# A helical minibinder for an acidic site on acyl carrier protein

The site on this acyl carrier protein from Kallipyga mixes two kinds of chemistry. Exposed leucine, valine and methionine side chains offer a nonpolar surface to cover, but they lie among aspartates and glutamates that are costly to take out of water. A binder has to bury the former while leaving the latter solvated or supplying them with polar partners.

Target sequence: MERYDEVKDIVQDVLGEKAQDIQPDTDIVEDLDADSLDLVEVAMAIEDYYGIEIEDEAIAEIHTLDDIVRELNKILGDEALGSEKLL

Starting binder, a 66-residue miniprotein: SLSPEEKARKEALEKKFMAEILRQYREQLAEILRESGGSPAAEEMKRQLKKLFADKLKQLREIFQQ

The predicted pose of the binder on its target:
């Protein structure tokens, strides 16, 4: 899915080698030894890329890349509706 | 000795301080990105900011893990 690939690239840019083998269900903090500052940075990079705002409470609930994509879908609408992503 | 209520209050207090540190980090990082976005100077400022706040989080953990 295109959003997942975009999110993965952003996470890898922010986390570097920590995210080298990241999977959709990899726990960013528990499995990758990232910390809460890393999650804030990832969230801010996502906000900038998509032009959105993610609430601090939602950031606290993020554990995986799937969680990030799910939050994006809540804010931007589902990818299955899809036409705006093509632009 | 710590009762279950005292342990819960200590944990809640630690989370409250951590949330404040993260909020401040977000605010200061957003300032850097807004002013300089993507420049080499901004990247150095981000690195130094992250080191400062990582030290703050480490100190918080040391206080609450004793």
């Amino acid at each position: 899915m295109e959003r997942y690939d975009e999110v993965k690239d952003i996470v890898q840019d922010v986390l570097g080698e920590k995210a080298q083998d990241i999977q959709p269900d990899t726990d960013i903090v528990e499995d990758l030894d990232a910390d809460s500052l890393d999650l804030v940075e990832v969230a801010m990079a996502i906000e900038d890329y998509y032009g959105i705002e993610i609430e601090d409470e939602a950031i606290a609930e993020i554990h995986t890349l799937d969680d990030i994509v799910r939050e994006l879908n809540k804010i931007l609408g589902d990818e299955a509706l899809g036409s705006e992503k093509l632009l | 000795s710590l009762s279950p209520e005292e342990k819960a209050r200590k944990e809640a207090l630690e989370k409250k301080f951590m949330a404040e540190i993260l909020r401040q980090y977000r605010e200061q990082l957003a300032e850097i990105l807004r002013e300089s976005g993507g420049s080499p100077a901004a990247e150095e400022m981000k690195r130094q900011l992250k080191k400062l706040f990582a030290d703050k989080l480490k100190q918080l953990r040391e206080i609450f893990q004793q």

Every structure here is computed, and every binding outcome is inferred from those structures without any measurement.

In the starting model, binder helix 1 lays L22, Y25, R26 and L29 across the site, while helix 2 brings K50, F53 and L57 against target L37. Target residues are always labelled as such, and all others belong to the binder. Each design is made from, and compared with, the parent sequence, meaning the best one up to that point.

## Helix 1 against target V40, M44 and the nearby acids

The first design combines R26K and A54K. R26, on helix 1, lies against target V40 and M44, forms salt bridges with target E47 and D56, and hydrogen bonds to the backbone of target I54. A54, on helix 2, only grazes target L37. Following these substitutions, the complex is predicted to be less stable. The variant has no reliable placement on the target, so its contacts cannot tell us whether the shorter cation at 26 or the added bulk and charge at 54 is responsible.

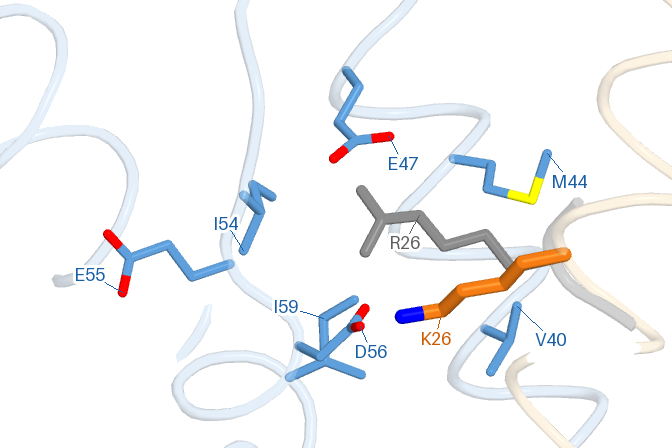
R26K laid onto the parent pose, with the old side chain in gray, the new one in orange, and target residues including V40, M44, E47 and D56 in blue. Only one of the repeated predictions is pictured each time, with dashes for its possible hydrogen bonds; some don't hold up in repeat predictions, and the text doesn't count them.

The next design pairs L22F with R26E, changing a leucine that rests on target S36 and V40 and the arginine that bridges target E47 and D56. In the modelled complex, this is an affinity-reducing change, and the binding geometry is uncertain. A glutamate facing target carboxylates would plausibly be repelled, although the larger ring at 22 may also contribute.

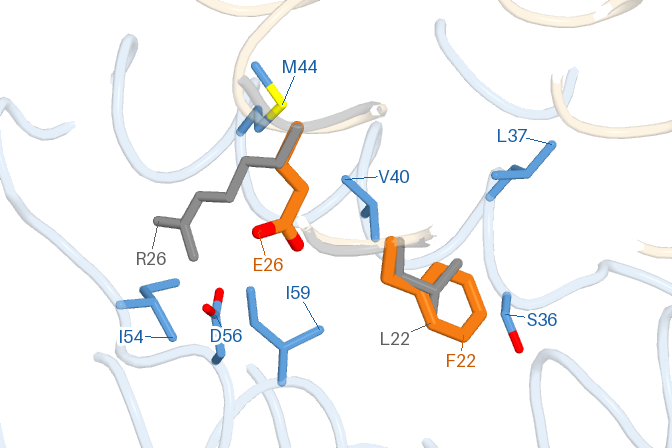
R26E and L22F laid onto the parent pose, near target S36, V40, M44 and D56.

R26T alone puts a short, branched alcohol in place of the arginine that stretches over target V40 and M44 to the acids. The predicted effect on binding is strongly negative. No dependable pose emerges, but the loss belongs to this one position. Threonine probably lacks both the length to cover the nonpolar surface and the charge to pair with the carboxylates beyond it.

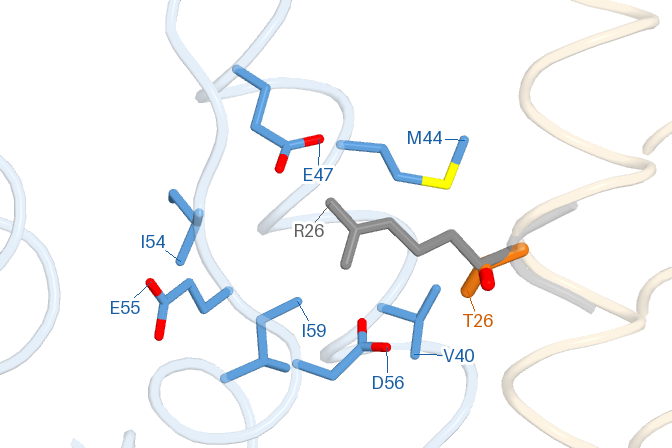
R26T laid onto the parent pose, among target V40, M44, E47, I54 and D56.

R26Q comes with L29F, which enlarges a helix 1 leucine that contacts target E41 and M44. If this pair is tested, it is expected to come out far behind the parent sequence. The model leaves its contacts unresolved. Glutamine can donate hydrogen bonds but cannot replace the arginine's salt bridges, and phenylalanine may crowd target M44. Either could account for the result.

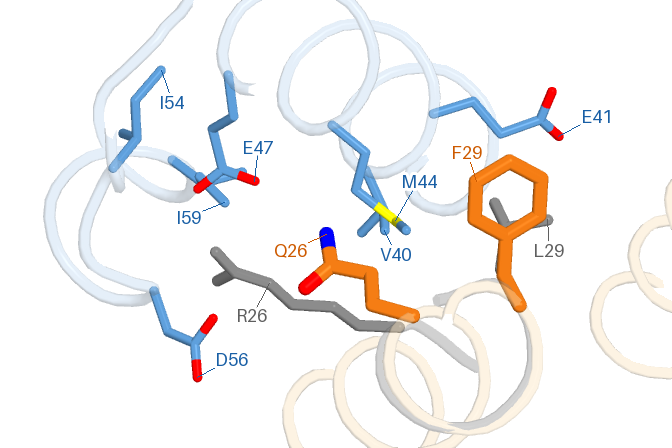
R26Q and L29F laid onto the parent pose, beside target V40, E41, M44, E47 and D56.

Another design joins R26Q to L33V, at a helix 1 position with no consistent target contact. Carrying these, the binder is predicted to bind more weakly than the parent sequence, and it again lacks a settled pose. The missing positive charge at 26 is a likely common cause in both glutamine designs, though neither isolates it.

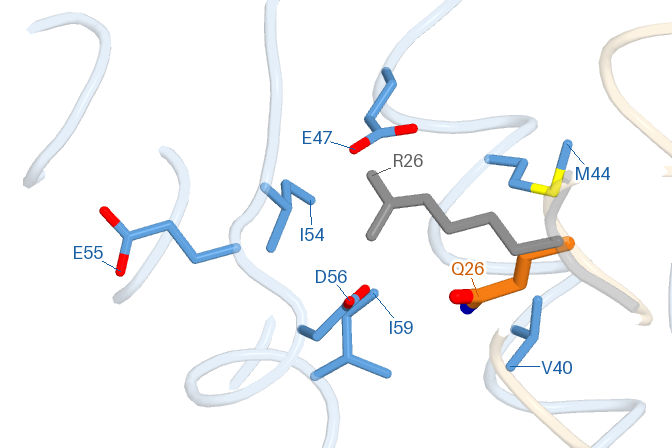
R26Q laid onto the parent pose, with target V40, M44, E47, I54 and D56.

## Both helices around target L37 and E41

K50L and A54V make helix 2 more hydrophobic. K50 lies along target L37 and forms salt bridges with target D38 and E41, while A54 sits at the fringe of the same target leucine. Following this pair, the computed complex is less stable, with no trustworthy arrangement to inspect. Leucine cannot pair with the acids, so any extra nonpolar contact may be too little to repay the lost charge.

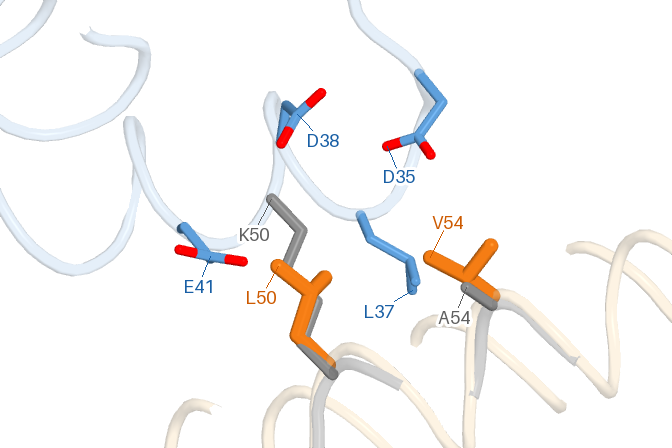
K50L and A54V laid onto the parent pose, near target D35, L37, D38 and E41.

Y25S and R26L alter adjacent residues on helix 1. Y25 covers target L37, V40 and E41 and hydrogen bonds to that glutamate, while R26 reaches target E47 and D56. For the binder in complex with the target, the pair is predicted to reduce affinity. New contacts cannot be assigned with confidence. Serine presumably gives up the ring's coverage, and leucine keeps a nonpolar stem without the arginine's polar tip.

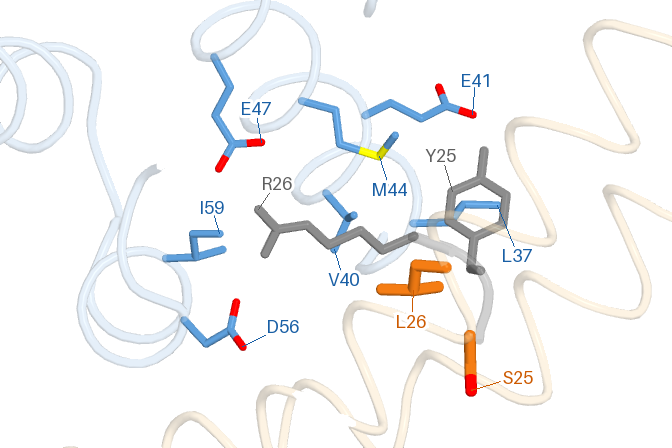
R26L and Y25S with target L37, V40, E41, M44, E47 and D56.

The next design combines R26K, at the arginine that spans target V40, M44 and the acids, with F53S, which removes a helix 2 ring resting on target L37. The modelled effect on binding is positive, and this design becomes the parent sequence. K26 keeps the salt bridges to target E47 and D56, the hydrogen bond to the backbone of target I54, and the contacts with target V40 and M44. It also reaches target I59. S53 still touches target L37.

Lysine can evidently do the arginine's work in the model, and position 53 does not require a ring. Neither substitution can be credited alone. Because R26K also appears in the first design, the loss there probably reflects A54K or the particular combination.

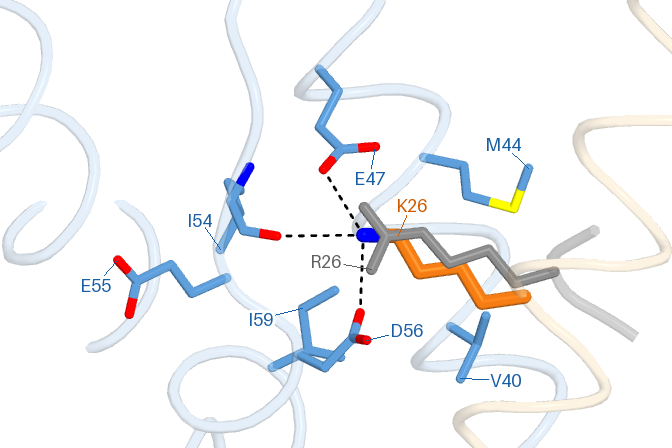
R26K among target V40, M44, E47, I54, D56 and I59.

## Helix 1 near target S36

K7Q and M18F both lie on helix 1. K7 makes no sustained contact with the target, and M18 only brushes target S36. If tested, this design is expected to come out ahead of the parent sequence, and both substitutions are carried forward. F18 sits against target S36 and A60, whereas Q7 stays out of contact. Elsewhere, L22 gains target A60 and R23 gains target D56, while Y25 loses its packing against target E41 but keeps the hydrogen bond. The rigid ring plausibly extends the covered surface and adjusts how the helix sits, although its effect is not separated from that of K7Q.

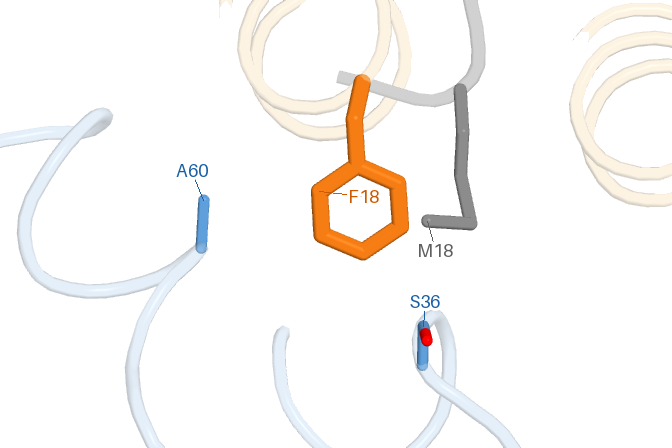
M18F beside target S36 and A60.

## Helix 2, near target E41 and off the interface

K46R changes a lysine that forms a salt bridge with target E41, and A54P replaces the alanine at the edge of target L37. Carrying both, the binder is predicted to be much weaker than the parent sequence, and its position on the target is undetermined. Arginine preserves the charge, whereas proline removes a backbone hydrogen bond donor and tends to disrupt a helix. Proline is therefore the likelier cause, though that remains an inference.

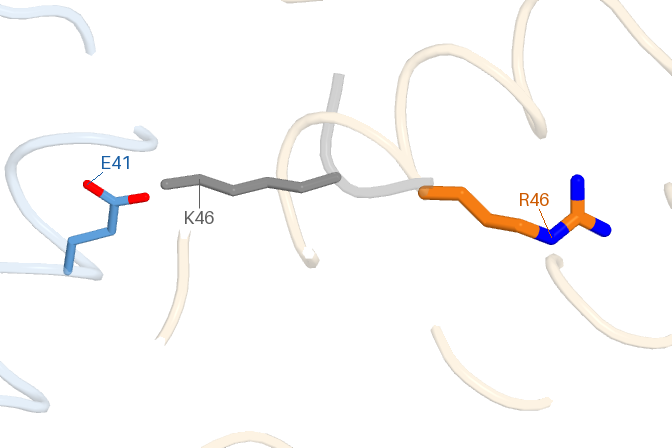
K46R beside target E41.

Q48R adds a positive charge at a helix 2 position that has no regular partner on the target. Following this substitution, the complex is predicted to be much less stable. R48 finds no partner either, while on the other helix F18 loses target S36 and A60, and L22 loses target A60. Those losses may underlie the result, but the contacts do not explain how position 48 causes them. Extra positive charge is not automatically useful against an acidic protein.

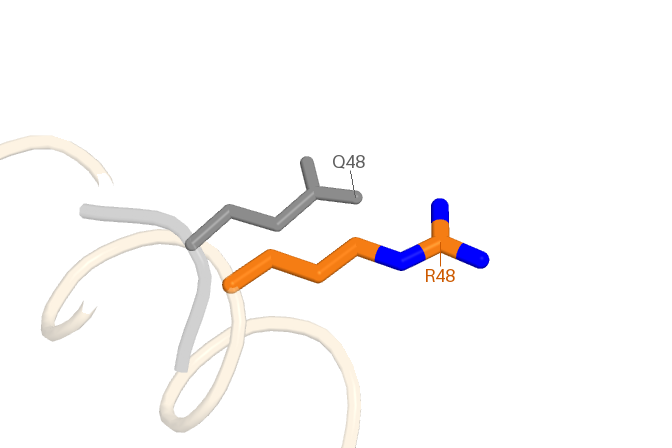
Q48R, with no target residue close enough to be drawn.

## The middle of helix 1 over target V40

L22F, now on its own, enlarges the leucine that contacts target S36, V40 and A60. In the computed complex, this is a strongly affinity-reducing change. No convincing pose is found. The likely difficulty is steric: leucine already fits closely against the target, and an aromatic ring may hold the helix away from it.

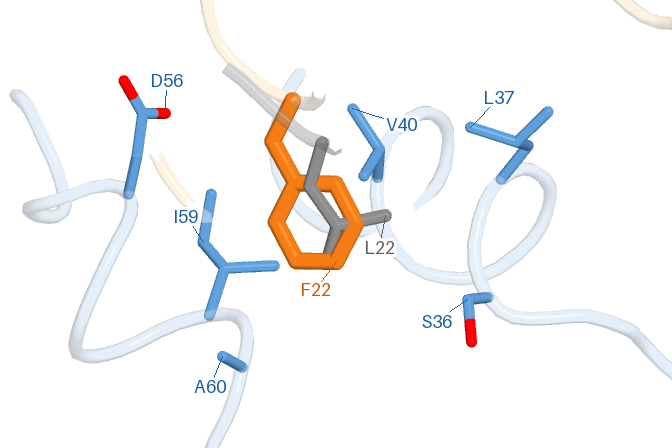
L22F with target S36, L37, V40, I59 and A60.

L22I moves that leucine's branch point nearer the backbone, and Y25M replaces the tyrosine that covers target L37 and V40 and hydrogen bonds to target E41. Their predicted effect on binding is strongly negative, and the interface is no longer well defined. Both replacements are hydrophobic, which suggests that side-chain shape, the tyrosine hydroxyl or both matter beyond nonpolar character.

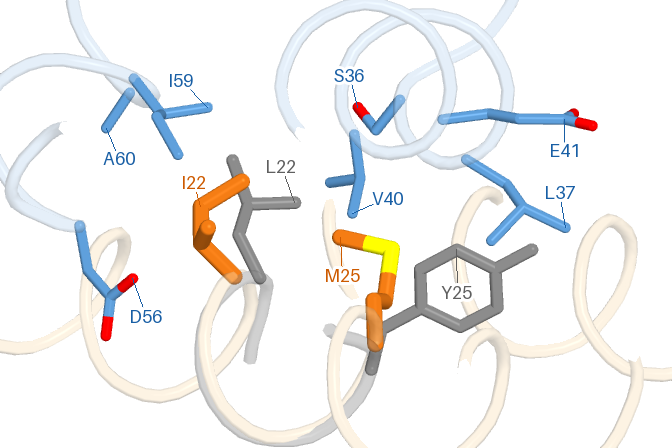
L22I and Y25M with target S36, L37, V40, E41 and A60.

L22F and Y25F put phenylalanine at the same two positions, both of which contact target V40 in the parent sequence. If this pair is tested, it is expected to fall far behind. Its contacts are uncertain, but F25 has no hydroxyl to offer target E41. Since L22F alone gives a large predicted loss, this design cannot establish what that hydroxyl is worth.

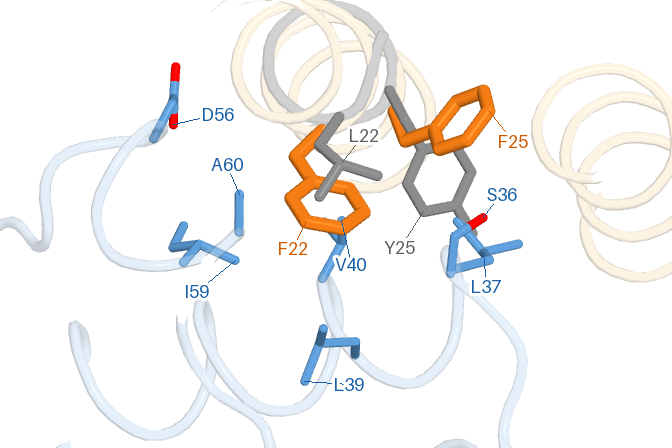
L22F and Y25F with target S36, L37, L39, V40 and A60.

## Helix 1 near target A60

A19V enlarges a helix 1 alanine that makes only glancing contact with target A60. Carrying it, the binder is predicted to be much stronger than the parent sequence, and the substitution is kept. V19 lies against target D56 and E57. Acidic residues have carbon atoms to pack against as well as charged tips, and valine probably fills a gap that alanine leaves open. As the only substitution in this design, it can take the credit.

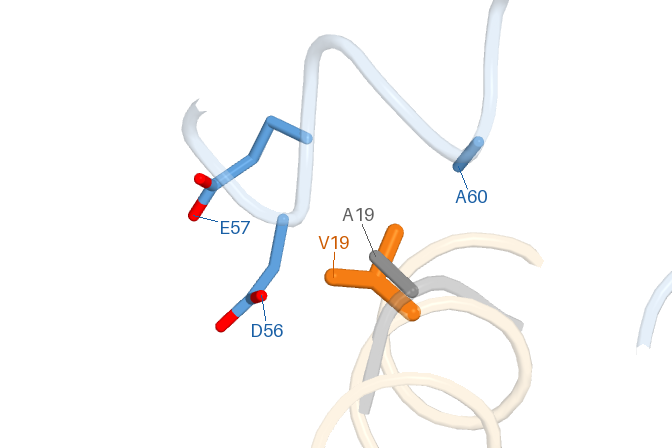
A19V beside target D56, E57 and A60.

## Outlying positions and the rim at target M44

R9A removes a charged side chain early in helix 1 that has no lasting contact with the target. Following this substitution, the modelled complex is about equally stable, so the parent sequence keeps R9. A9 makes no steady contact either, consistent with a position that contributes little to the interface.

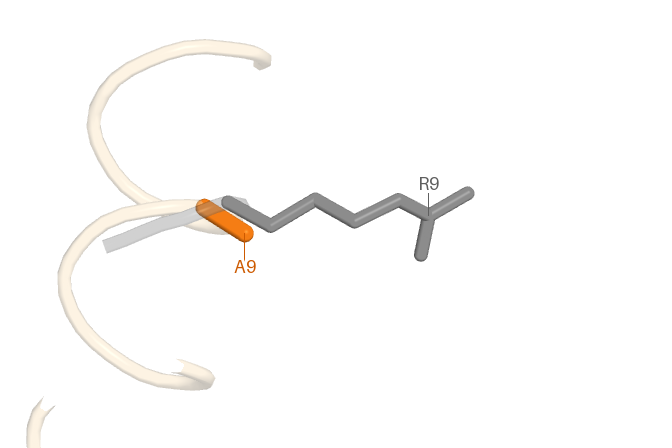
R9A, with no target residue near enough to be shown.

A30I enlarges a helix 1 alanine that just reaches target M44, and it comes with Q48R at the noncontacting position on helix 2. For the binder in complex with the target, this is predicted to be a strongly affinity-reducing change, with no reliable pose. Isoleucine may crowd target M44, but Q48R gives a large loss by itself in an earlier parent sequence, so A30I cannot be judged separately.

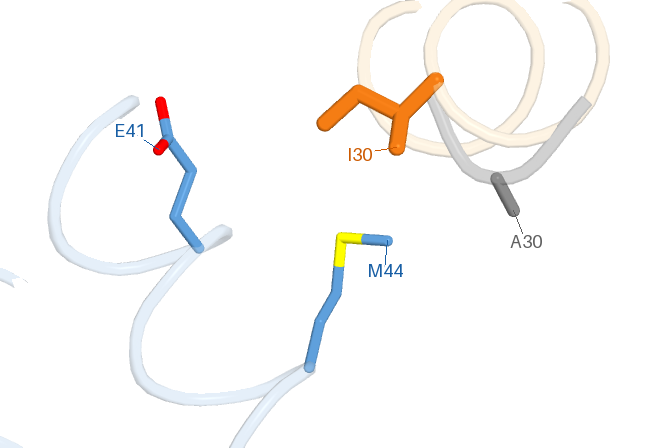
A30I laid onto the parent pose, beside target E41 and M44.

P40K and M45A change two helix 2 residues, neither of which steadily touches the target. Their computed effect on binding is roughly neutral, and they are not carried forward. K40 and A45 also remain out of contact, which probably explains why the pair is tolerated.

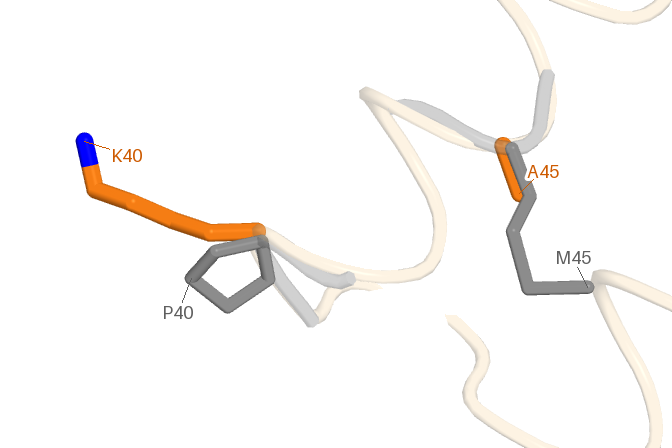
P40K and M45A, with no target residue close enough to appear.

## The interface as a whole

The best design carries K7Q, M18F, A19V, R26K and F53S. It is predicted to bind far better than the starting binder, and its interface is modelled with confidence.

Final sequence: SLSPEEQARKEALEKKFFVEILRQYKEQLAEILRESGGSPAAEEMKRQLKKLSADKLKQLREIFQQ

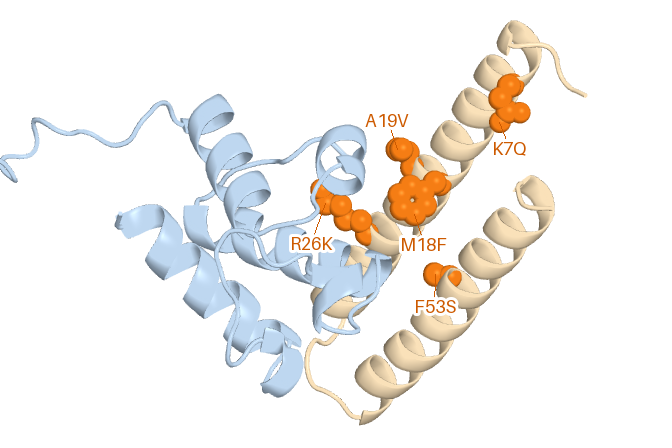
The whole final complex, with the target in pale blue, the binder in pale orange, and side chains that differ from the start as orange spheres.

The predictions favor a closely fitted, largely nonpolar face on helix 1. An aromatic residue at 18 covers target S36 and A60, a small branched one at 19 meets target D56 and E57, and leucine at 22 fits against target S36, V40 and A60. Y25 covers target L37 and V40, and in this model it both packs against and hydrogen bonds to target E41. R23 contacts target D56, and L29 contacts target E41 and M44. On helix 2, S53 and L57 meet target L37. Of the retained substitutions, only A19V has an individually isolated benefit.

They also favor long cationic side chains where a carboxylate is within reach. Position 26 is the best-supported case, with lysine or arginine crossing target V40 and M44 to pair with target E47 and D56. The final model also pairs K15 with target E61, K46 with target E41, and K50 with target D38 and E41.

The predictions argue against a neutral or acidic residue at 26, phenylalanine at 22 and arginine at 48. On the weaker evidence of paired substitutions, they also favor keeping Y25 and K50, leaving positions 30 and 54 small, and keeping proline out of the middle of helix 2.